Client: The target is a polymerase nucleotidyl transferase domain-containing protein from the Rhizobium/Agrobacterium group, and the binder is a nanobody. Which site does it cover?

Target sequence: MTTRLDRRQVIERLRDDAEAVRSCGATSLYVYGSVARDEAVTTSDIDLFIDYDPASRFNAFDLIGIKLMLEKHLETPVDITTRDGLHPQLKASIEASAVRVF

Starting nanobody: QVQLVESGGGPVEAGGSLRLSCAASGRTDSNHGMAWFRQAPGKEREFLSVLFWRVDVASIADSVKGRFTMSRDPAKITVYLQMNGLKPEDTAVYYCAAENGRSRYSVSSPEGYVDWGQGTQVTVSS

Co-folded model of the target and the binder:
């Protein structure tokens, strides 16, 4: 039987890393998908998107680094992208249901 | 335009250890990732590890996982490659590399790195 991932616990753990995520140039962090709906199990990926300052030095390496840091700390696979990287057909629904971490 | 200087290579007996250093200077504020590669004679460059500078997380290639580790000294803009349990197969020139922006290449691809050191030779005797 697969143990459920508690949304509140996930968000609290993500907030513990907020300063590191901001230092890379992110201005916001959102969770969506099964964690945002409070339906996640321990085999679920944690789905995230960020905003970033386009004038900053934020780049693809920073996004990969954030992914790996969060996977290490959460001990769970993380799928992270930018808001512009959300699938166009799903973007509006994802934004409507996403939960803001910071 | 980051200048990279590797050091710490040399001869070592099989089973031994070496610690390589790569010091970065110049325009280091755009450096988000630093990597180690190696190249044995007649072979292509092999990815070993990358450190994601801003979050201080390293990824290590499977071929050396458990023997090699990567770390940094943030005060000096320096990364290290700690190599334990060295084997004759580890004989190669070891290169430090830095990425410079929004590359579409994977982190293990040499094409994603634009600044390279001149390399340091590691020779492991049996």
């Amino acid at each position: 039987m697969t143990t459920r991932l508690d949304r509140r616990q996930v968000i609290e753990r993500l907030r513990d890393d907020a300063e590191a995520v901001r230092s890379c140039g992110a201005t916001s962090l959102y969770v969506y998908g099964s964690v945002a709906r409070d339906e996640a199990v321990t085999t679920s990926d944690i789905d995230l998107f960020i905003d970033y300052d386009p004038a900053s030095r934020f780049n693809a390496f920073d996004l990969i680094g954030i992914k790996l840091m969060l996977e290490k700390h959460l001990e769970t696979p993380v799928d992270i992208t930018t808001r512009d990287g959300l699938h166009p057909q799903l973007k509006a629904s994802i934004e409507a249901s996403a939960v803001r971490v910071f | 335009q980051v200048q990279l200087v590797e050091s710490g290579g040399g001869p070592v007996e099989a089973g031994g250890s070496l610690r390589l250093s790569c010091a970065a200077s110049g325009r280091t504020d755009s450096n988000h990732g630093m990597a180690w590669f190696r190249q044995a004679p007649g072979k292509e460059r092999e990815f070993l590890s990358v450190l994601f500078w801003r979050v201080d997380v390293a990824s290590i290639a499977d071929s050396v996982k458990g023997r090699f580790t990567m770390s940094r000294d943030p005060a000096k803009i320096t990364v290290y490659l700690q190599m334990n349990g060295l084997k004759p197969e580890d004989t190669a020139v070891y290169y430090c590399a830095a990425e410079n922006g929004r590359s579409r290449y994977s982190v293990s691809s040499p094409e994603g790195y634009v600044d390279w050191g001149q390399g340091t030779q590691v020779t492991v005797s049996s």

Consultant: A mostly helical patch, with hydrophobic F61, I64, L68 and M69 beside polar R57, N59 and D62, and C24 nearby. From the nanobody, CDR1 meets the polar part, CDR2 lies along the helix, and CDR3 gathers around target F61. Numbering is sequential along each chain and follows no antibody scheme. All the structures and binding effects we discuss are computed, not measured.

Client: The first candidate is Y105→G in CDR3, where the tyrosine has no lasting contact with the target. What happens?

Consultant: The mutation is predicted to strengthen binding, so this becomes the template, the best design so far and the base for further mutations. Glycine makes no steady contact either, and binder G101 loses its backbone hydrogen bond to target N59. The contacts don't explain the gain.

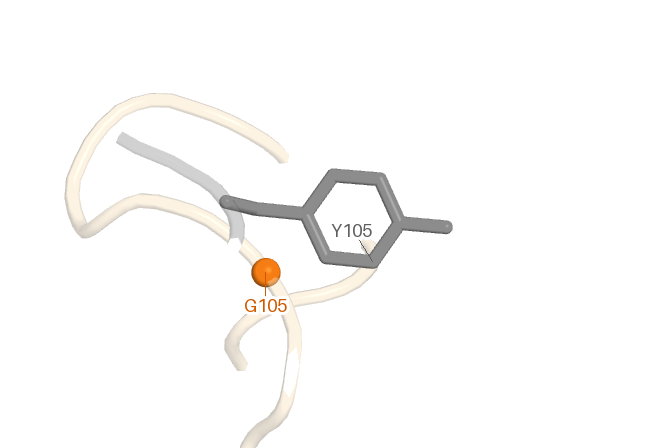
Y105→G, with the old side chain gray and the new residue orange; target residues, blue in close-ups, are too distant to appear here. Throughout, dashed lines are the polar contacts of just the one model drawn; a bond that most other predictions lack is treated as absent in the text.

Client: What about S30→D in CDR1? The serine rests against target R57.

Consultant: Predicted binding is about the same, and the template keeps serine. Aspartate adds a salt bridge to R57, but the cost of pulling both charges away from water may cancel the benefit.

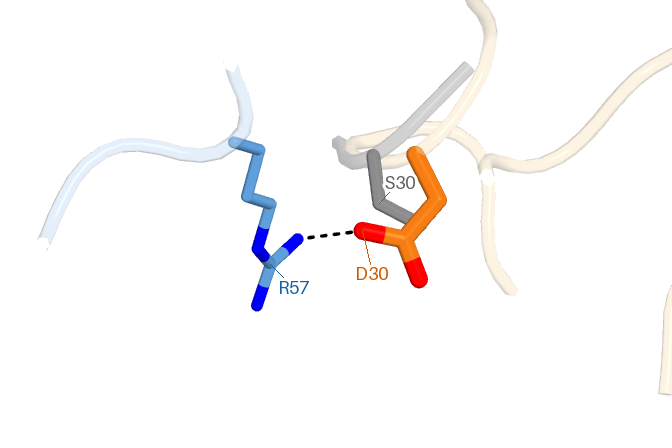
S30→D beside target R57.

Client: Next come S59→H in CDR2 and R102→D in CDR3. The serine only grazes target L68, and the arginine target N59.

Consultant: Together they are predicted to strengthen binding, and both enter the template. Binder H59 still just brushes L68, while D102 has no stable contact at this stage. Swapping positive charge for negative may suit a site containing R57, but neither mutation can be credited alone.

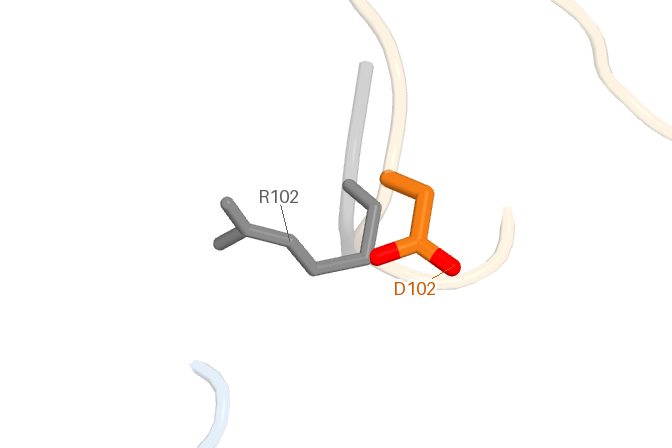
R102→D, with no target residue near enough to draw.

Client: In CDR2, R54 lies against target C24, hydrogen-bonds to its backbone and forms a salt bridge with target D62. How does R54→S fare?

Consultant: It is predicted to weaken binding greatly, so R54 stays. No reliable pose emerges, though serine is presumably too short to span those partners and has no charge to offer D62.

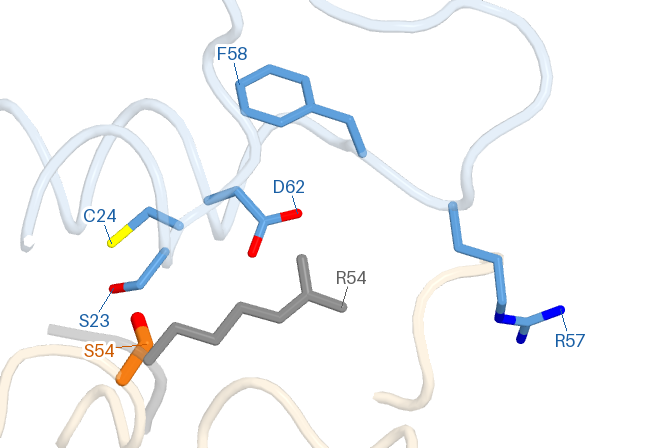
R54→S with target S23, C24, R57, F58 and D62.

Client: And R54→P, replacing the same links to C24 and D62?

Consultant: This is also predicted to weaken binding sharply, and is dropped. Proline touches C24 without the hydrogen bond or salt bridge, and CDR1 loses contacts with target R57 and N59. The arginine probably anchors this whole edge.

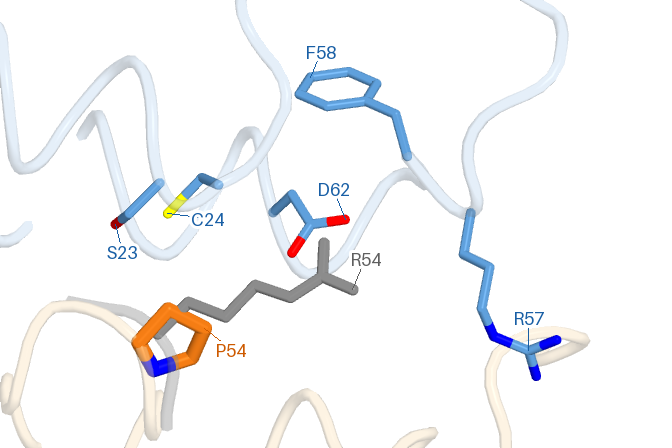
R54→P with target S23, C24, R57, F58 and D62.

Client: E99 in CDR3 hydrogen-bonds to target N59 and sits against F61. What does E99→A do?

Consultant: It is predicted to strengthen binding and joins the template. Alanine still touches F61, binder N100 gains a backbone hydrogen bond to target N59, and binder V107 reaches I64, although CDR1 gives up some contacts with R57 and N59. Removing a charge beside the aromatic ring may let the loop settle better.

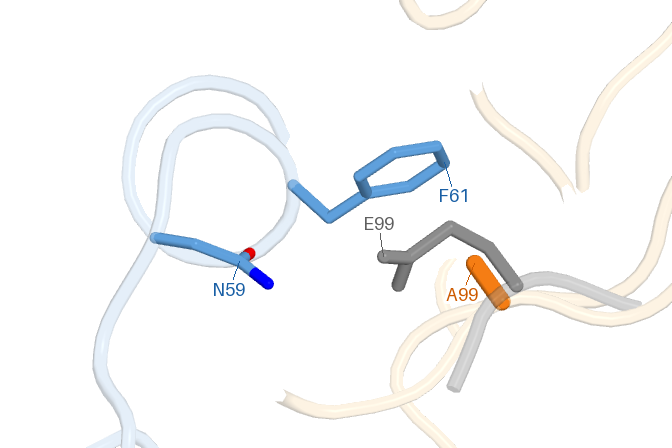
E99→A beside target N59 and F61.

Client: Suppose that alanine against F61 becomes arginine, A99→R.

Consultant: Binding is predicted to weaken greatly, and alanine stays. The complex cannot be modelled with confidence; a long, charged side chain likely fits poorly beside F61.

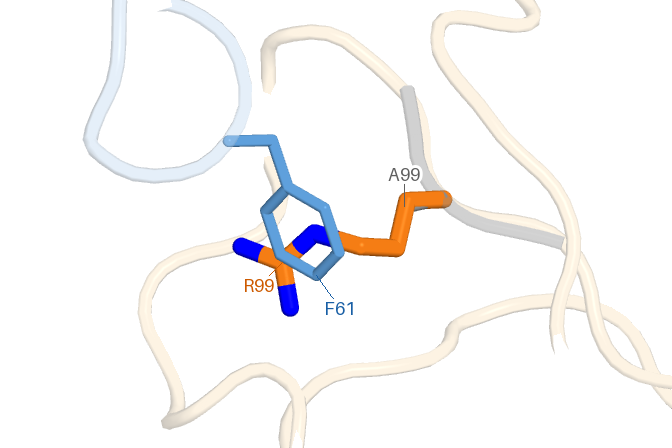
A99→R laid onto the template's pose, near target F61.

Client: How about A99→F, at the same contact with F61?

Consultant: Predicted binding is essentially unchanged, so the template stands. Phenylalanine touches F61, binder V55 reaches target A20, and binder G101 bonds to N59. Meanwhile, binder H32 loses its bond to the R57 backbone and V107 leaves I64, so the gains and losses may balance.

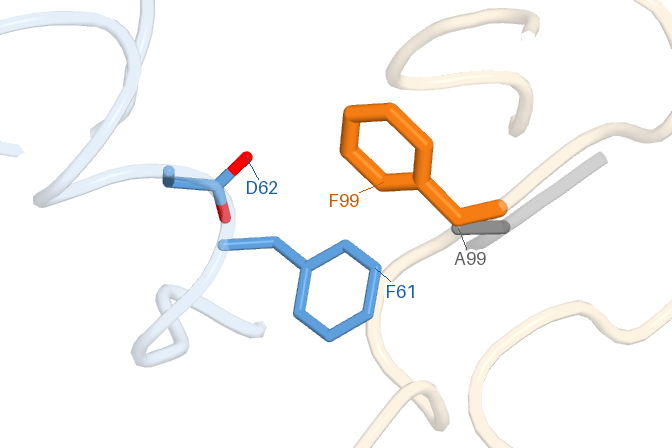
A99→F with target F61 and D62.

Client: Another candidate pairs S30→N with N100→K. Binder S30 now has no steady contact, while the backbone of N100 in CDR3 bonds to target N59.

Consultant: The pair is predicted to weaken binding, and neither is kept. N30 touches target R57, but K100 only skims N59, which bonds to binder G101 instead. Binder R54 loses its bond to C24, and D102 loses a salt bridge that it makes with R57 in the template. These losses may matter, but either mutation could be responsible.

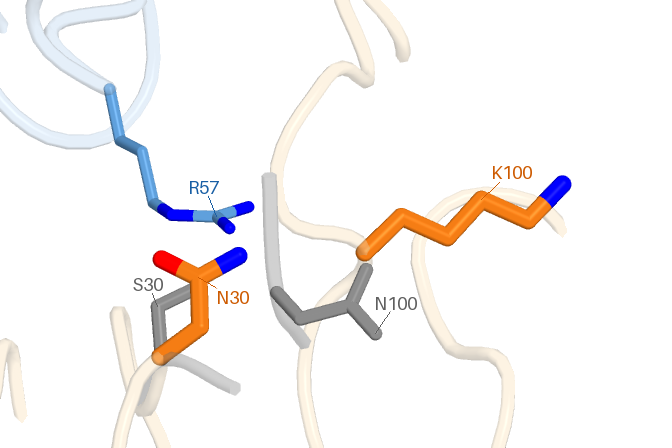
S30→N and N100→K near target R57, with the old binder laid onto the new pose.

Client: H32 in CDR1 touches target F61 and hydrogen-bonds to D62 and the R57 backbone. What follows from H32→R?

Consultant: Arginine is predicted to strengthen binding and is carried forward. It lies against F61 and D62, forms a salt bridge with D62 and bonds to the backbones of target S56 and R57. Binder S103 also gains a backbone bond to N59. Arginine's reach and charge probably let it serve the acid and the backbone carbonyls at once.

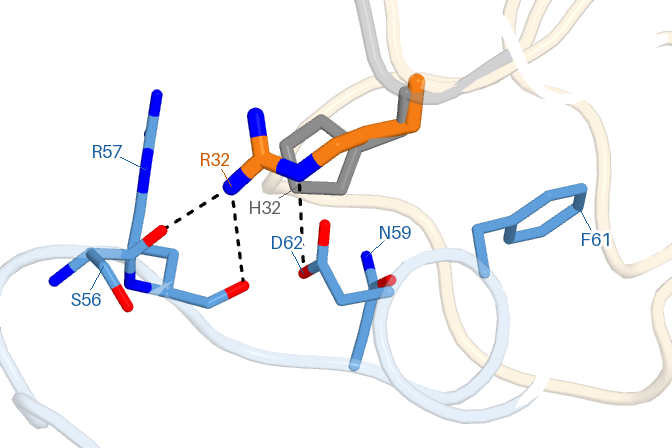
H32→R among target S56, R57, N59, F61 and D62.

Client: Then take R32→Y with V55→T. R32 has the contacts you just described, and V55 in CDR2 rests on target G65 and M69.

Consultant: This candidate is predicted to weaken binding substantially and is set aside. Tyrosine bonds to R57 and touches N59, F61 and D62, while threonine keeps valine's contacts and adds a bond to the G65 backbone. The salt bridges from binder R32 to D62 and D102 to R57 vanish, a plausible cause, though the mutations' effects can't be separated.

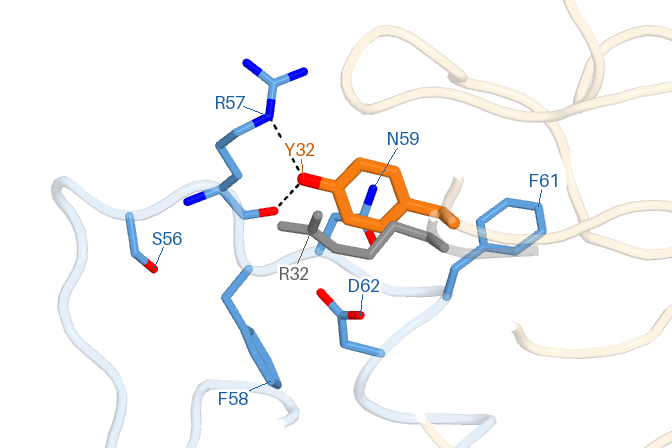
R32→Y among target S56, R57, F58, N59, F61 and D62.

Client: With R32 in the template, what does A99→R do now? The alanine still touches target F61.

Consultant: Once more it is predicted to weaken binding greatly, and A99 remains. There is again no trustworthy pose, which suggests the difficulty lies with arginine at this spot.

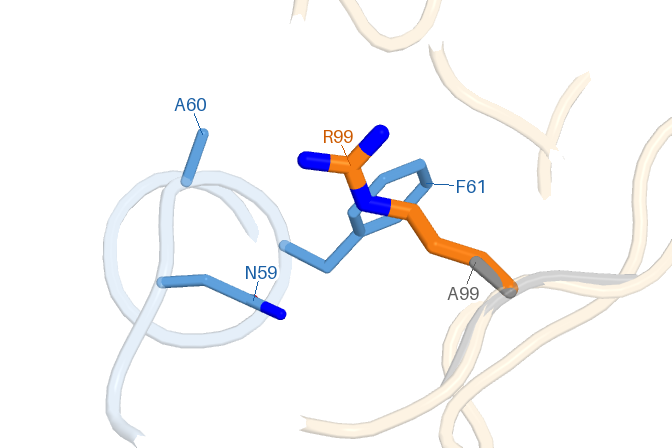
A99→R laid onto the template's pose, with target N59, A60 and F61.

Client: F52 in CDR2 covers target F61, I64, G65 and L68. What about F52→Y?

Consultant: The added hydroxyl is predicted to weaken binding severely, so phenylalanine stays. Tyrosine meets the same residues, and binder R32 loses its packing against D62. That hardly explains so large an effect; perhaps burying a polar group in this hydrophobic patch is costly.

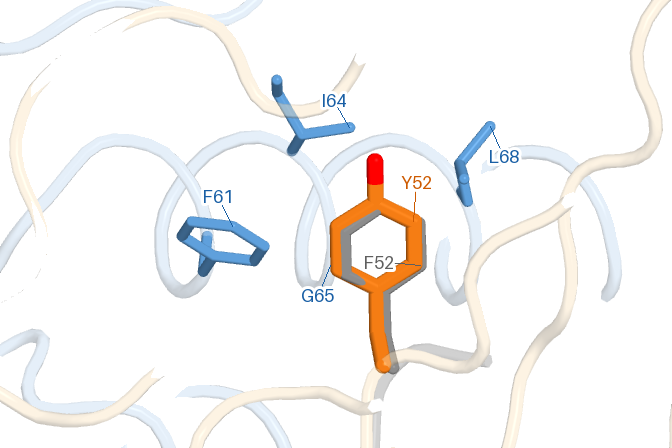
F52→Y against target F61, I64, G65 and L68.

Client: G105 in CDR3 now lightly brushes target A60. What happens with G105→Y?

Consultant: Restoring tyrosine is predicted to weaken binding greatly, and glycine is retained. The ring finds no steady partner, binder R32 loses its S56 bond and D62 packing, and N100 loses its bond to N59. Both directions of the swap favor glycine, possibly through the loop shape it allows.

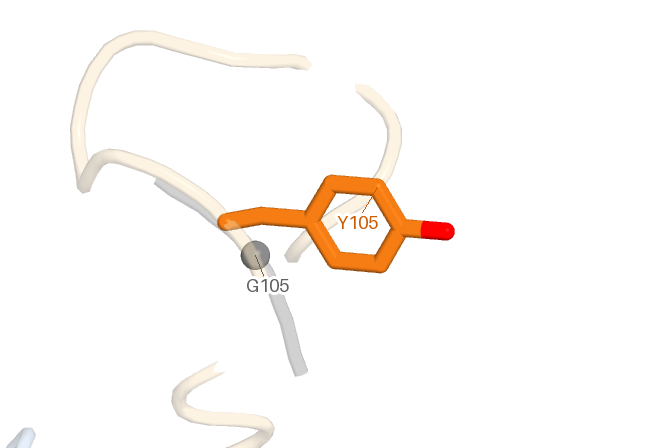
G105→Y, with the old binder laid onto the new pose and no target residue near enough to draw.

Client: And N100→D, where the binder's backbone bonds to target N59?

Consultant: It leaves predicted binding about level, and the template keeps asparagine. Aspartate makes the same bond, probably because that contact doesn't use the side chain.

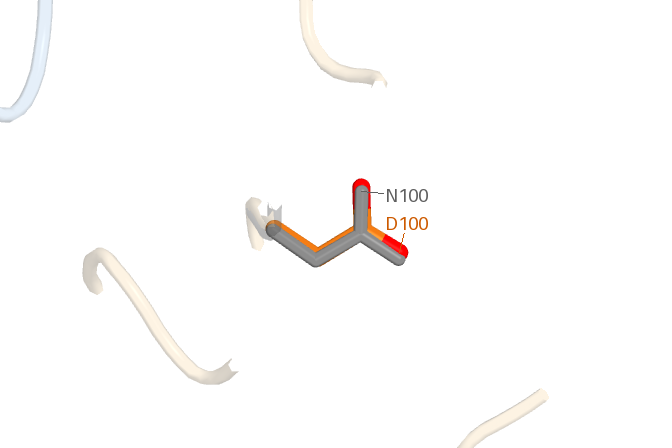
N100→D, with no target residue close enough to show.

Client: Y113 in CDR3 leans on target F61. How does Y113→K do?

Consultant: Lysine is predicted to weaken binding by a wide margin and is not adopted. No dependable pose is available, but a flexible, charged chain is likely a poor substitute for a ring beside F61.

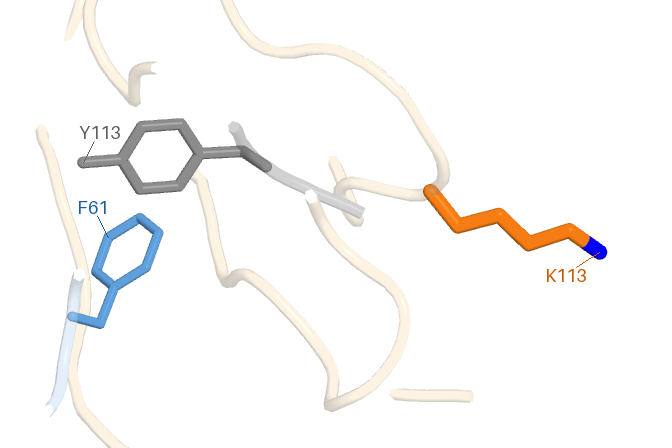
Y113→K laid onto the template's pose, beside target F61.

Client: Back at binder F52, which spans F61, I64, G65 and L68, what about F52→L?

Consultant: It is predicted to weaken binding, though less than tyrosine, so F52 stays. Leucine touches F61 and G65 but misses I64 and L68, and binder R32 loses its S56 bond. It seems suitably nonpolar but too small to cover the patch.

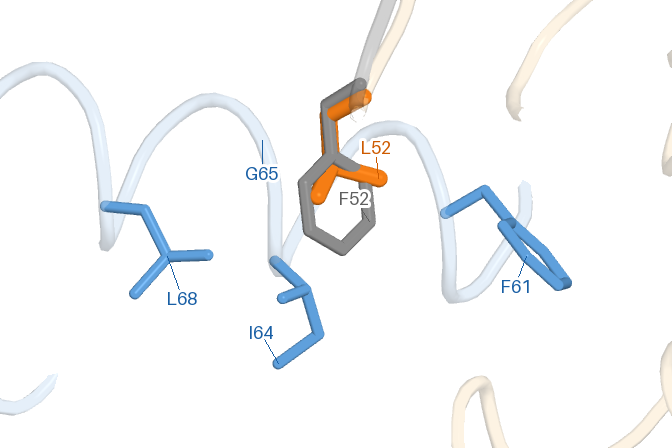
F52→L with target F61, I64, G65 and L68.

Client: What does A99→L do to the alanine's contact with target F61?

Consultant: Binding is predicted to weaken greatly, leaving the template as it is. Leucine still touches F61 and some contacts appear elsewhere, but binder R54 loses its D62 salt bridge, R32 its S56 bond and N100 its N59 bond. Since phenylalanine is tolerated, size alone can't be the reason; branched leucine may displace neighbors where a flat ring fits.

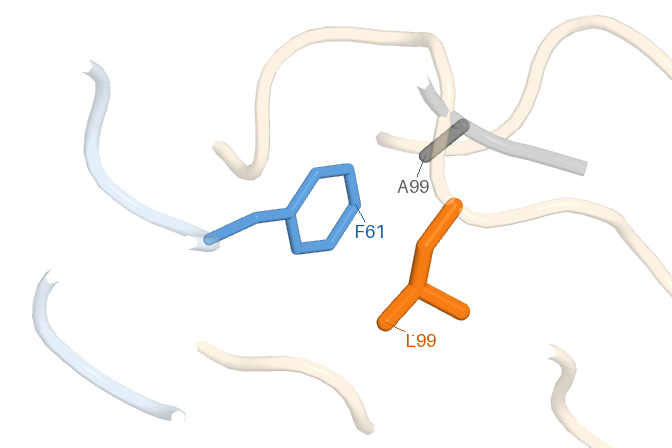
A99→L beside target F61.

Client: Consider S103→A with Y113→L. Both of these CDR3 residues touch target F61, and the S103 backbone bonds to target N59.

Consultant: The combination is predicted to weaken binding sharply, and neither mutation is kept. The pose is too uncertain to interpret. Losing the ring at 113 would fit the lysine result, but S103→A may contribute too.

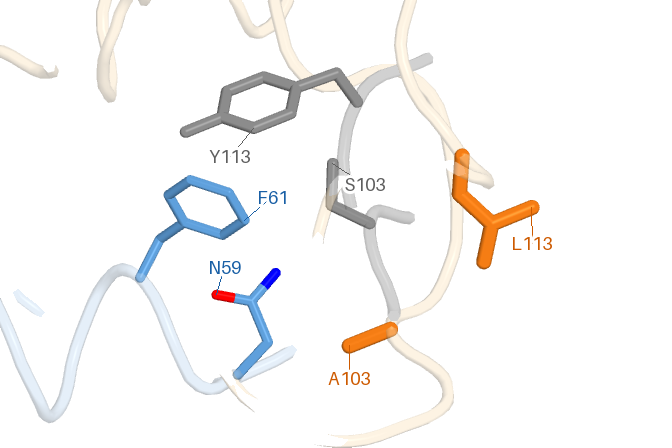
S103→A and Y113→L laid onto the template's pose, with target N59 and F61.

Client: Which design comes out best overall?

Consultant: The template carrying H32→R, S59→H, E99→A, R102→D and Y105→G. Together these are predicted to strengthen binding greatly over the start, and the interface is modelled with confidence.

Final nanobody: QVQLVESGGGPVEAGGSLRLSCAASGRTDSNRGMAWFRQAPGKEREFLSVLFWRVDVAHIADSVKGRFTMSRDPAKITVYLQMNGLKPEDTAVYYCAAANGDSRGSVSSPEGYVDWGQGTQVTVSS

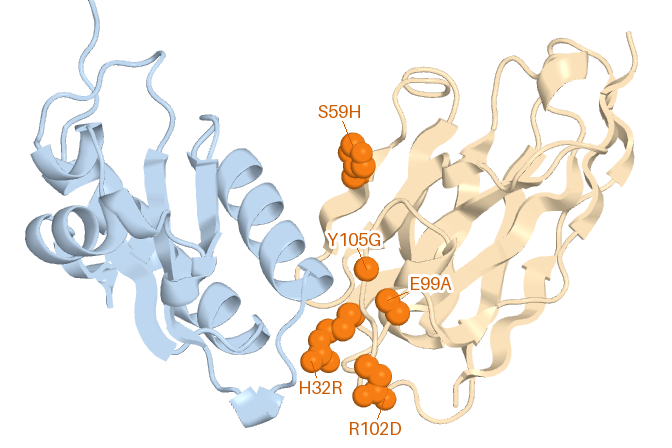
The final complex, with the target pale blue, the binder pale orange and side chains that differ from the start as orange spheres.

Client: So what does this target want from a binder?

Consultant: The predictions favor an uncharged, largely hydrophobic surround for target F61. Binder position 52 does best with phenylalanine, which also covers I64, G65 and L68. Position 113 appears to need its aromatic ring, and 99 suits alanine or phenylalanine. Binder V55, V57 and V107 extend the hydrophobic contact along the helix, though none is varied alone.

At the polar edge, they favor arginines at binder 32 and 54, each pairing with target D62 and bonding to the target's backbone. In CDR3, glycine is preferred at 105, the backbones of 100 and 103 hold target N59, and D102 pairs with R57, although its separate value is unknown.

They disfavor charge at 99 or 113, leucine at 99, tyrosine or leucine at 52, tyrosine at 105, and short replacements for R54. An extra contact, such as the salt bridge from position 30, need not improve predicted binding, so judge each mutation by what happens across the whole interface.